User: The target is bacterial azurin: MTIFNIITINSFLSGLIISLNSLIFSDFNFDSFSKNVDEIKIEVISNDQMEFIPNMLLVNAGQKIVLTLKHTGKLDKSIMGHNLVLLKKGTSIEKFGQAALTFSQNDYIPTNSNAIIAYTDLIGGGESSTITFDAPEKGIYDFICSFPGHWSIMKGKLIVK

The starting design is a 63-residue minibinder: VMPFSAFLAIYEAMLKNPNASKADVEILRKMFERQKDDPEFLRRLREEGKSEKDVEEFMRKIQ

Here is the predicted structure of the unmutated complex.
């Protein structure tokens, strides 16, 4: 190999490394941006003890959320029904829960409310419900079970960062 | 209107849930007071094979 060939190969490798680094940074930035737009799958367990597990969820703005609520209890929907209702910022949980009480024919989802971002079906023991929705803007959001008597205990937080 | 068995199940869950407090039992009590005389609640109470005595016992538990 002549000195010229070594310099040409080194210049080519340097150009390729810069191009690869640009592609790597571009792919990394695109991948980071795609992760923020990509789908995140979340499972929340509910039970006969009126718990959400976990009760704190963390997502990024711009993500599509695929949320599955599972009911691992044994009591049926009419006795220990659970849904997950994601509320807009600043929604009074107490006022929402009291309004929901009169909507037994709609699984305790108020039909005239503008406070709901997303909600699952009301499910009983051994059942599941899966919903897909876009993460709201950055912030902290409450979620509850709207079944009467549950919302005071069955609460959680969705953190959108 | 919730059936009486749903109120019983909520109370039993509160006894086992470490996040439940006396304030939560008070909320349940107020809900029950609003419904206990509702004609639909009373109809379902009979369907569940429950009586006014069962209601009075529950009210004592949730005071």
């Amino acid at each position: 190999m002549t000195i010229f060939n070594i310099i040409t190969i080194n210049s080519f490798l340097s150009g390729l490394i810069i191009s690869l680094n640009s592609l790597i940074f571009s792919d990394f930035n695109f991948d980071s941006f795609s992760k923020n737009v990509d789908e995140i799958k979340i499972e929340v367990i509910s039970n006969d003890q009126m718990e959400f597990i976990p009760n704190m969820l963390l997502v990024n703005a711009g993500q599509k959320i695929v949320l599955t609520l599972k009911h691992t209890g044994k009591l049926d929907k009419s006795i220990m029904g659970h849904n997950l209702v994601l509320l807009k910022k600043g929604t009074s949980i107490e006022k929402f829960g009291q309004a929901a009480l009169t909507f037994s024919q709609n699984d305790y989802i108020p039909t005239n409310s503008n406070a709901i971002i997303a909600y699952t079906d009301l499910i009983g023991g051994g059942e599941s419900s899966t919903i897909t929705f876009d993460a709201p803007e950055k912030g902290i959001y409450d979620f509850i079970c709207s079944f009467p008597g549950h919302w005071s205990i069955m609460k959680g937080k969705l953190i959108v960062k | 209107v919730m059936p009486f068995s749903a109120f019983l199940a909520i109370y039993e869950a509160m006894l086992k849930n470490p996040n439940a407090s006396k304030a939560d039992v008070e909320i349940l009590r107020k809900m029950f007071e609003r419904q206990k005389d509702d004609p639909e609640f009373l109809r379902r109470l009979r369907e569940e094979g429950k009586s006014e005595k069962d209601v009075e016992e529950f009210m004592r538990k949730i005071q």

Where does it sit?

Model: Mostly against azurin's loops, on a largely hydrophobic patch that includes M50, I79 and P148 through I153. The binder presents its first two helices and the adjoining loops. All structures and binding outcomes here are computer predictions, not measurements.

User: What does the binder edit I10M do? I10, in helix 1, rests against target M50 and H150.

Model: Predicted affinity decreases. The binder shifts its pose, and M10 meets target I79 and H150. Branched isoleucine probably fits beside M50 better than flexible methionine does. The starting design remains the template, the best design so far and the basis for each mutant.

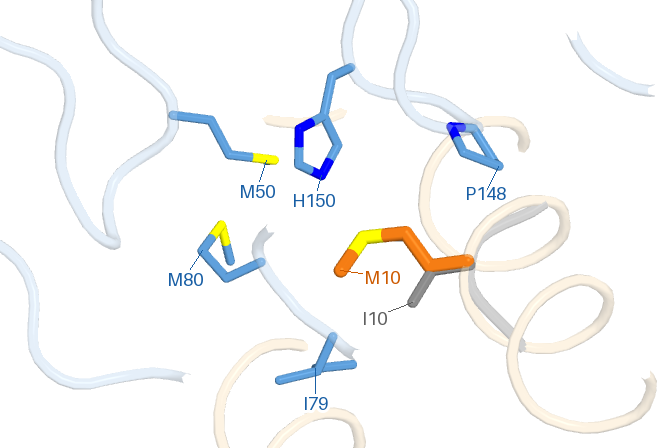
I10M near target M50, I79 and H150, with the old binder laid onto the new pose (old side chain gray, new orange, target blue). The close-ups each come from a single predicted structure, whose polar contacts are dashed; only those that persist from model to model count as bonds in the text.

User: What about A13V with N17D? A13, in helix 1, contacts target Q49 and M50, and loop residue N17 hydrogen-bonds to their backbone.

Model: This mutant is predicted to bind far more weakly and has no reliable pose. Valine may crowd the target loop, and aspartate lacks asparagine's hydrogen-bond donor. Either could be responsible.

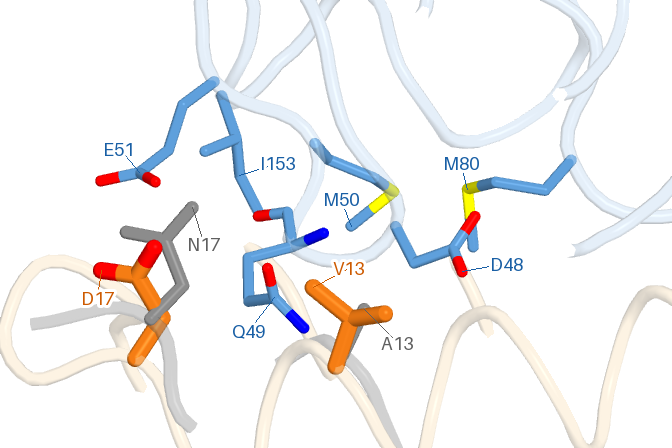
A13V and N17D, overlaid on the template's pose near target Q49 and M50.

User: And S5M with I27Q? S5, in helix 1, grazes target I79, while I27, in helix 2, leans on target W151.

Model: The pair is predicted to be harmful. Both new residues keep those contacts, but binder M31 loses target G149. Helix 2 may sit less snugly, though neither edit can be singled out.

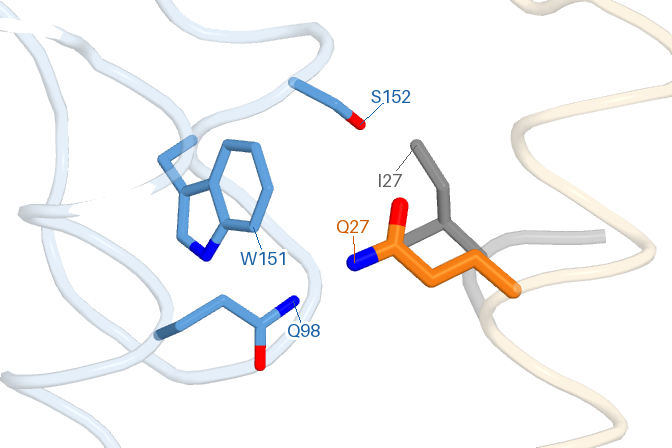
I27Q beside target Q98, W151 and S152.

User: Does F58L matter? Binder F58, in helix 4, has no consistent contact with azurin.

Model: Binding is predicted to weaken. L58 also has no steady partner, and binder I10 gains target G149, so the contacts do not explain the loss.

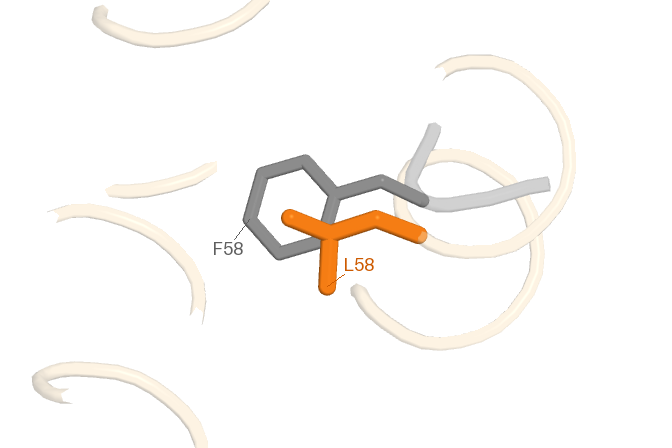
F58L, with no target residue close enough to draw.

User: What about N19K with K36R? Neither N19, in the loop after helix 1, nor K36, in helix 2, steadily touches azurin.

Model: Predicted affinity increases, and this mutant becomes the template. K19 brushes target N55, while R36 finds no lasting partner. So faint a contact does not establish which edit helps.

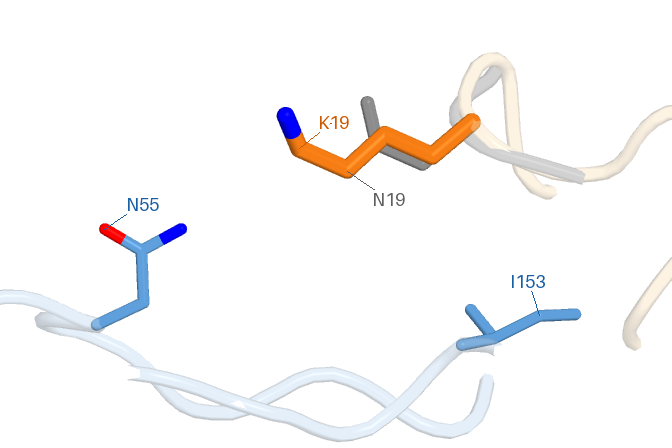
N19K near target N55 and I153.

User: How does A6V with A13E fare? On helix 1, A6 lies against target I79, and A13 against target Q49 and M50.

Model: Predicted affinity falls sharply, and the binder cannot be placed with confidence. Both edits add bulk where room may be scarce, and target D48 could repel the glutamate.

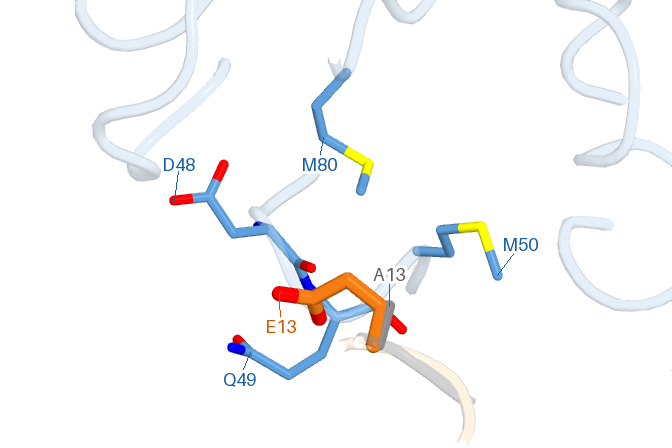
A13E, overlaid on the template's pose near target D48, Q49 and M50.

User: And N17T with I27E? In this template, N17 hydrogen-bonds to the backbone of target Q49, and I27 skims target S152.

Model: Together they are predicted to be very harmful, leaving no dependable pose. Threonine may be too short to reach the backbone, although the new charge at 27 could also contribute.

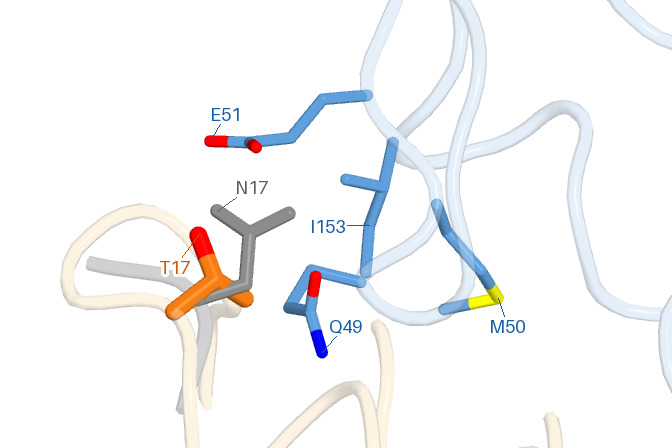
N17T, overlaid on the template's pose near target Q49, M50 and I153.

User: What about M2E with D24L? M2, in the N-terminal loop, contacts target F147 and P148. D24, in helix 2, hydrogen-bonds to target S152 and rests on I153.

Model: Much weaker binding is predicted, with no clear placement. Glutamate brings charge to a nonpolar contact, and leucine's side chain cannot hydrogen-bond, so both are plausible causes.

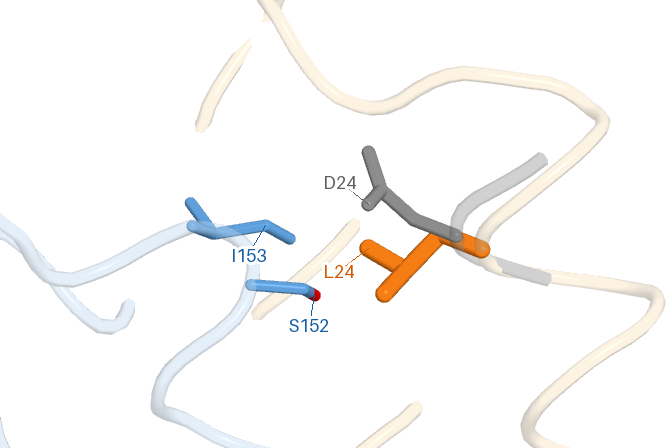
D24L, overlaid on the template's pose near target S152 and I153.

User: What happens with K19S and R34F? K19 lightly touches target N55, and R34, in helix 2, has no regular target contact.

Model: Predicted affinity is about the same, so the template stays. S19 grazes target I153, and F34 makes no steady contact. Both positions seem peripheral here.

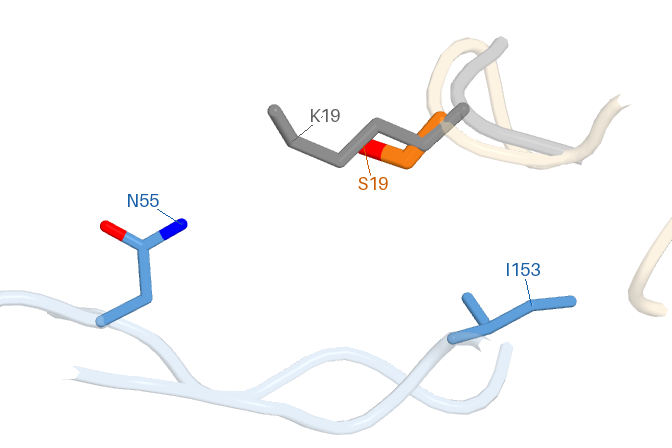
K19S near target N55 and I153.

User: What about A6I with N17L? A6 touches target I79, and N17 has its hydrogen bond to the backbone of target Q49.

Model: The mutant is predicted to bind much more weakly, and its pose is uncertain. Leucine's side chain cannot make that bond, and isoleucine may be too bulky against target I79. The two effects cannot be separated.

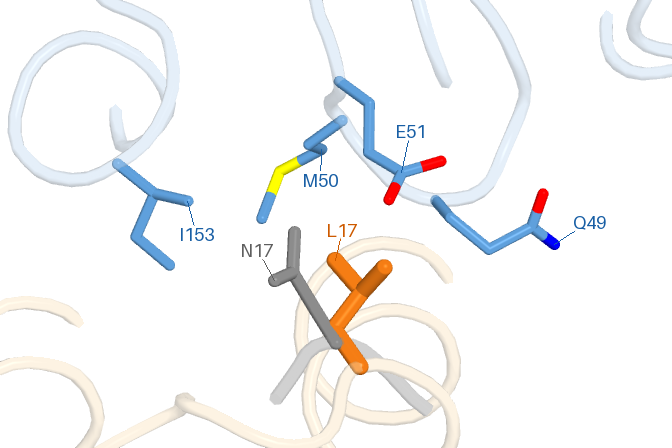
N17L, overlaid on the template's pose near target Q49, M50 and I153.

User: And M14D? M14, in helix 1, sits against target I153.

Model: Predicted affinity decreases greatly, and no trustworthy pose emerges. Burying a charge against isoleucine probably costs aspartate its water without offering a polar partner.

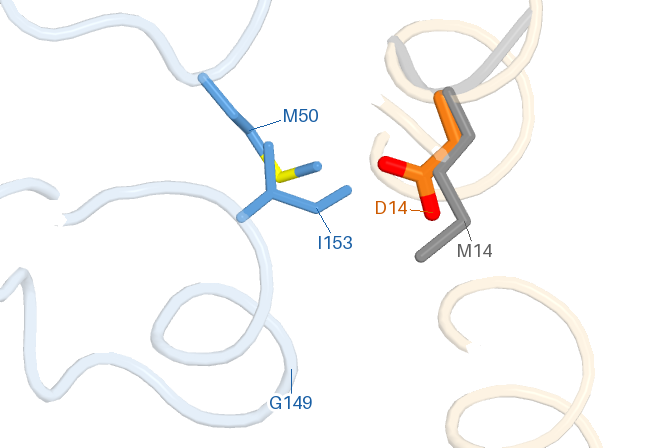
M14D, overlaid on the template's pose near target M50, G149 and I153.

User: What does A13Y do alone? A13 lies against target Q49 and M50.

Model: It is predicted to be very harmful, and the binder has no settled position. This edit isolates position 13 and suggests that helix 1 runs too close to the target loop to admit a large ring.

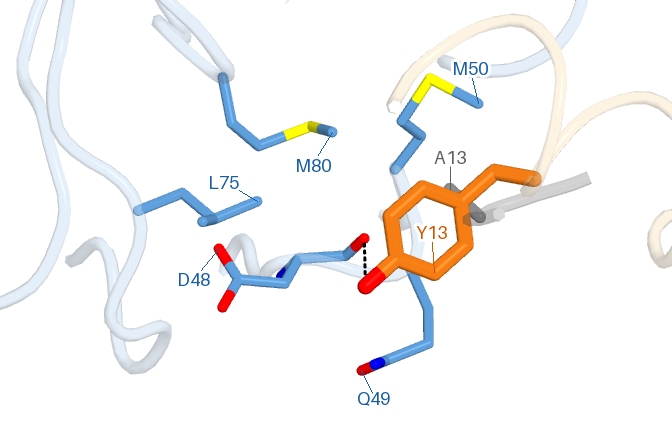
A13Y near target D48, Q49, M50, L75 and M80.

User: How about I27L? I27 only just reaches target S152.

Model: The swap is predicted to be harmless but brings no clear gain, so the template keeps isoleucine. L27 skims target W151 and S152. Such loose contact probably does little to distinguish two similar side chains.

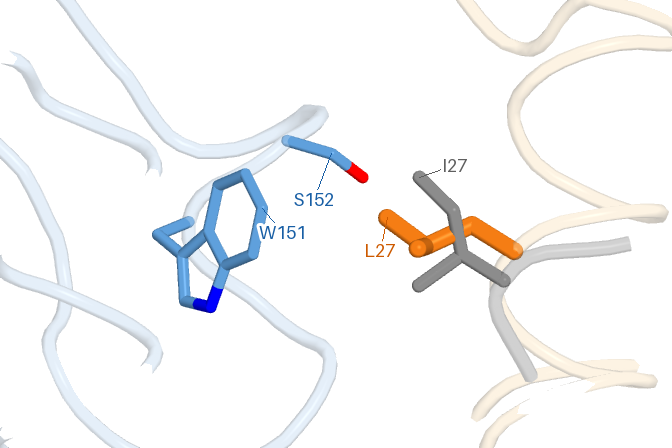
I27L beside target W151 and S152.

User: And D24H? D24 hydrogen-bonds to target S152 and leans on I153.

Model: This mutant is predicted to bind more tightly and becomes the template. H24 hydrogen-bonds to the backbone of target S152 and rests against both S152 and I153. The ring likely offers more packing surface while keeping a polar link.

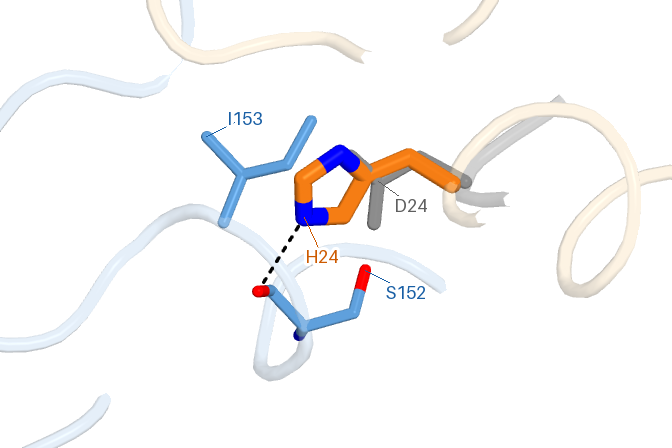
D24H beside target S152 and I153.

User: What about M14L with I27Q? M14 contacts target I153, and in this template I27 rests on target W151.

Model: The pair is predicted to be helpful, and both edits join the template. L14 spans target M50 and I153, Q27 hydrogen-bonds to target S152, and binder N17 and K19 now also press against I153. Closer packing and the new bond could each contribute. I27Q was predicted to be harmful alongside S5M, where it made no such bond, so either its surroundings matter or its partner edits drive the outcomes.

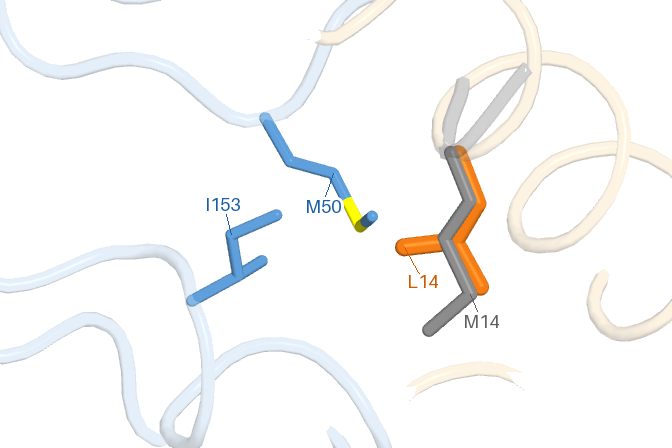
M14L near target M50 and I153.

User: How does A13Q with K16M fare? A13 meets target Q49 and M50, and K16, also in helix 1, brushes Q49.

Model: Predicted affinity drops steeply. Q13 touches target D48, Q49 and M50, while M16 has no lasting partner. Elsewhere, binder M31 gains target L101, but L14 loses target M50, K19 loses target I153, and N17 loses its backbone hydrogen bond. The longer glutamine may lever this end of helix 1 away, though K16M could share the blame.

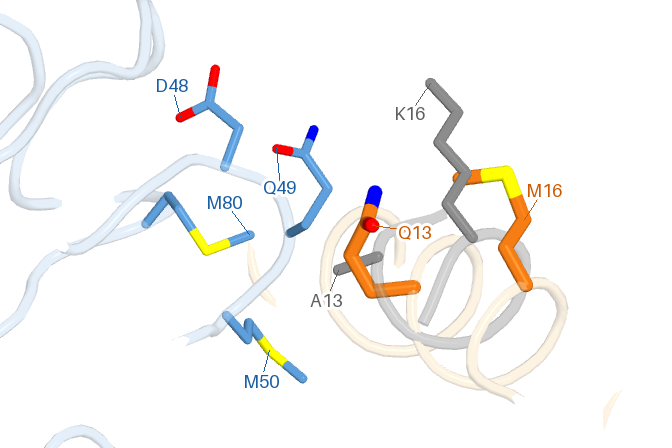
A13Q and K16M near target D48, Q49 and M50.

User: And I10L? I10 now sits against target M50, G149 and H150.

Model: Far weaker binding is predicted. L10 keeps target M50 and G149 but loses H150. Since methionine also fares worse here, the site probably depends on isoleucine's shape as well as its hydrophobicity.

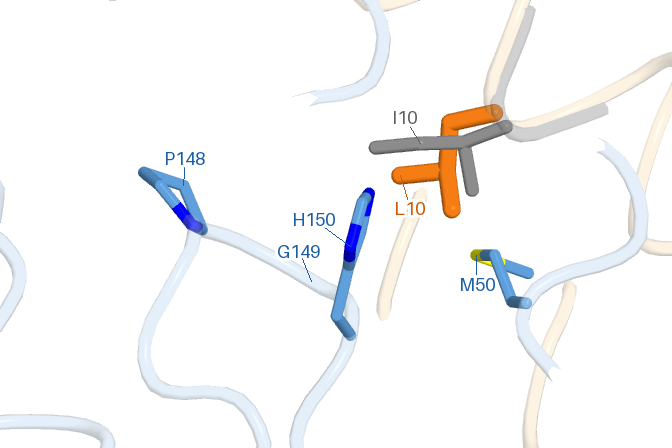
I10L near target M50, G149 and H150.

User: What about S5I with A9M? On helix 1, S5 grazes target I79, and A9 lightly touches target L75, I79 and M80.

Model: Together they are predicted to be very harmful. I5 settles against target I79, and M9 against L75 and I79, so the contacts alone do not explain the loss. The added bulk might keep helix 1 from seating well.

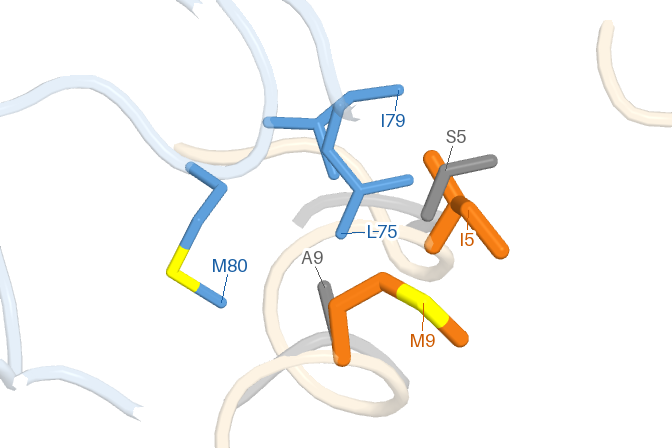
A9M and S5I near target L75, I79 and M80.

User: Which design is best overall?

Model: The one carrying M14L, N19K, D24H, I27Q and K36R. It is predicted to bind far more tightly than the starting design, with a confidently modelled interface. Its sequence is: VMPFSAFLAIYEALLKNPKASKAHVEQLRKMFERQRDDPEFLRRLREEGKSEKDVEEFMRKIQ

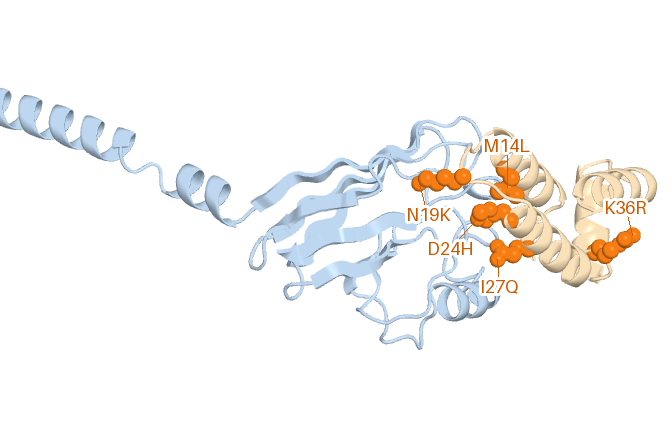
The final complex, with azurin pale blue, the binder pale orange and side chains that differ from the start as orange spheres.

User: So what does azurin want from a binder?

Model: The predictions favor a closely fitted hydrophobic face. Binder I10 and L14 cover target M50, G149, H150 and I153, while binder M2 and M31 lie against target P148. Position 10 prefers isoleucine to leucine or methionine, and position 14 suits a nonpolar side chain. Alanine is favored at 13 and perhaps at 6, although position 6 changes only alongside other edits.

Polar groups complete the modelled interface. Binder N17 hydrogen-bonds to the backbone of target Q49, and binder H24 and Q27 both bond to target S152.

The predictions argue against bulk at 13 and a negative charge at 14. Less directly, from paired edits, they also discourage replacing N17, enlarging 5 and 9 together, or combining a charge at 2 with a nonpolar residue at 24.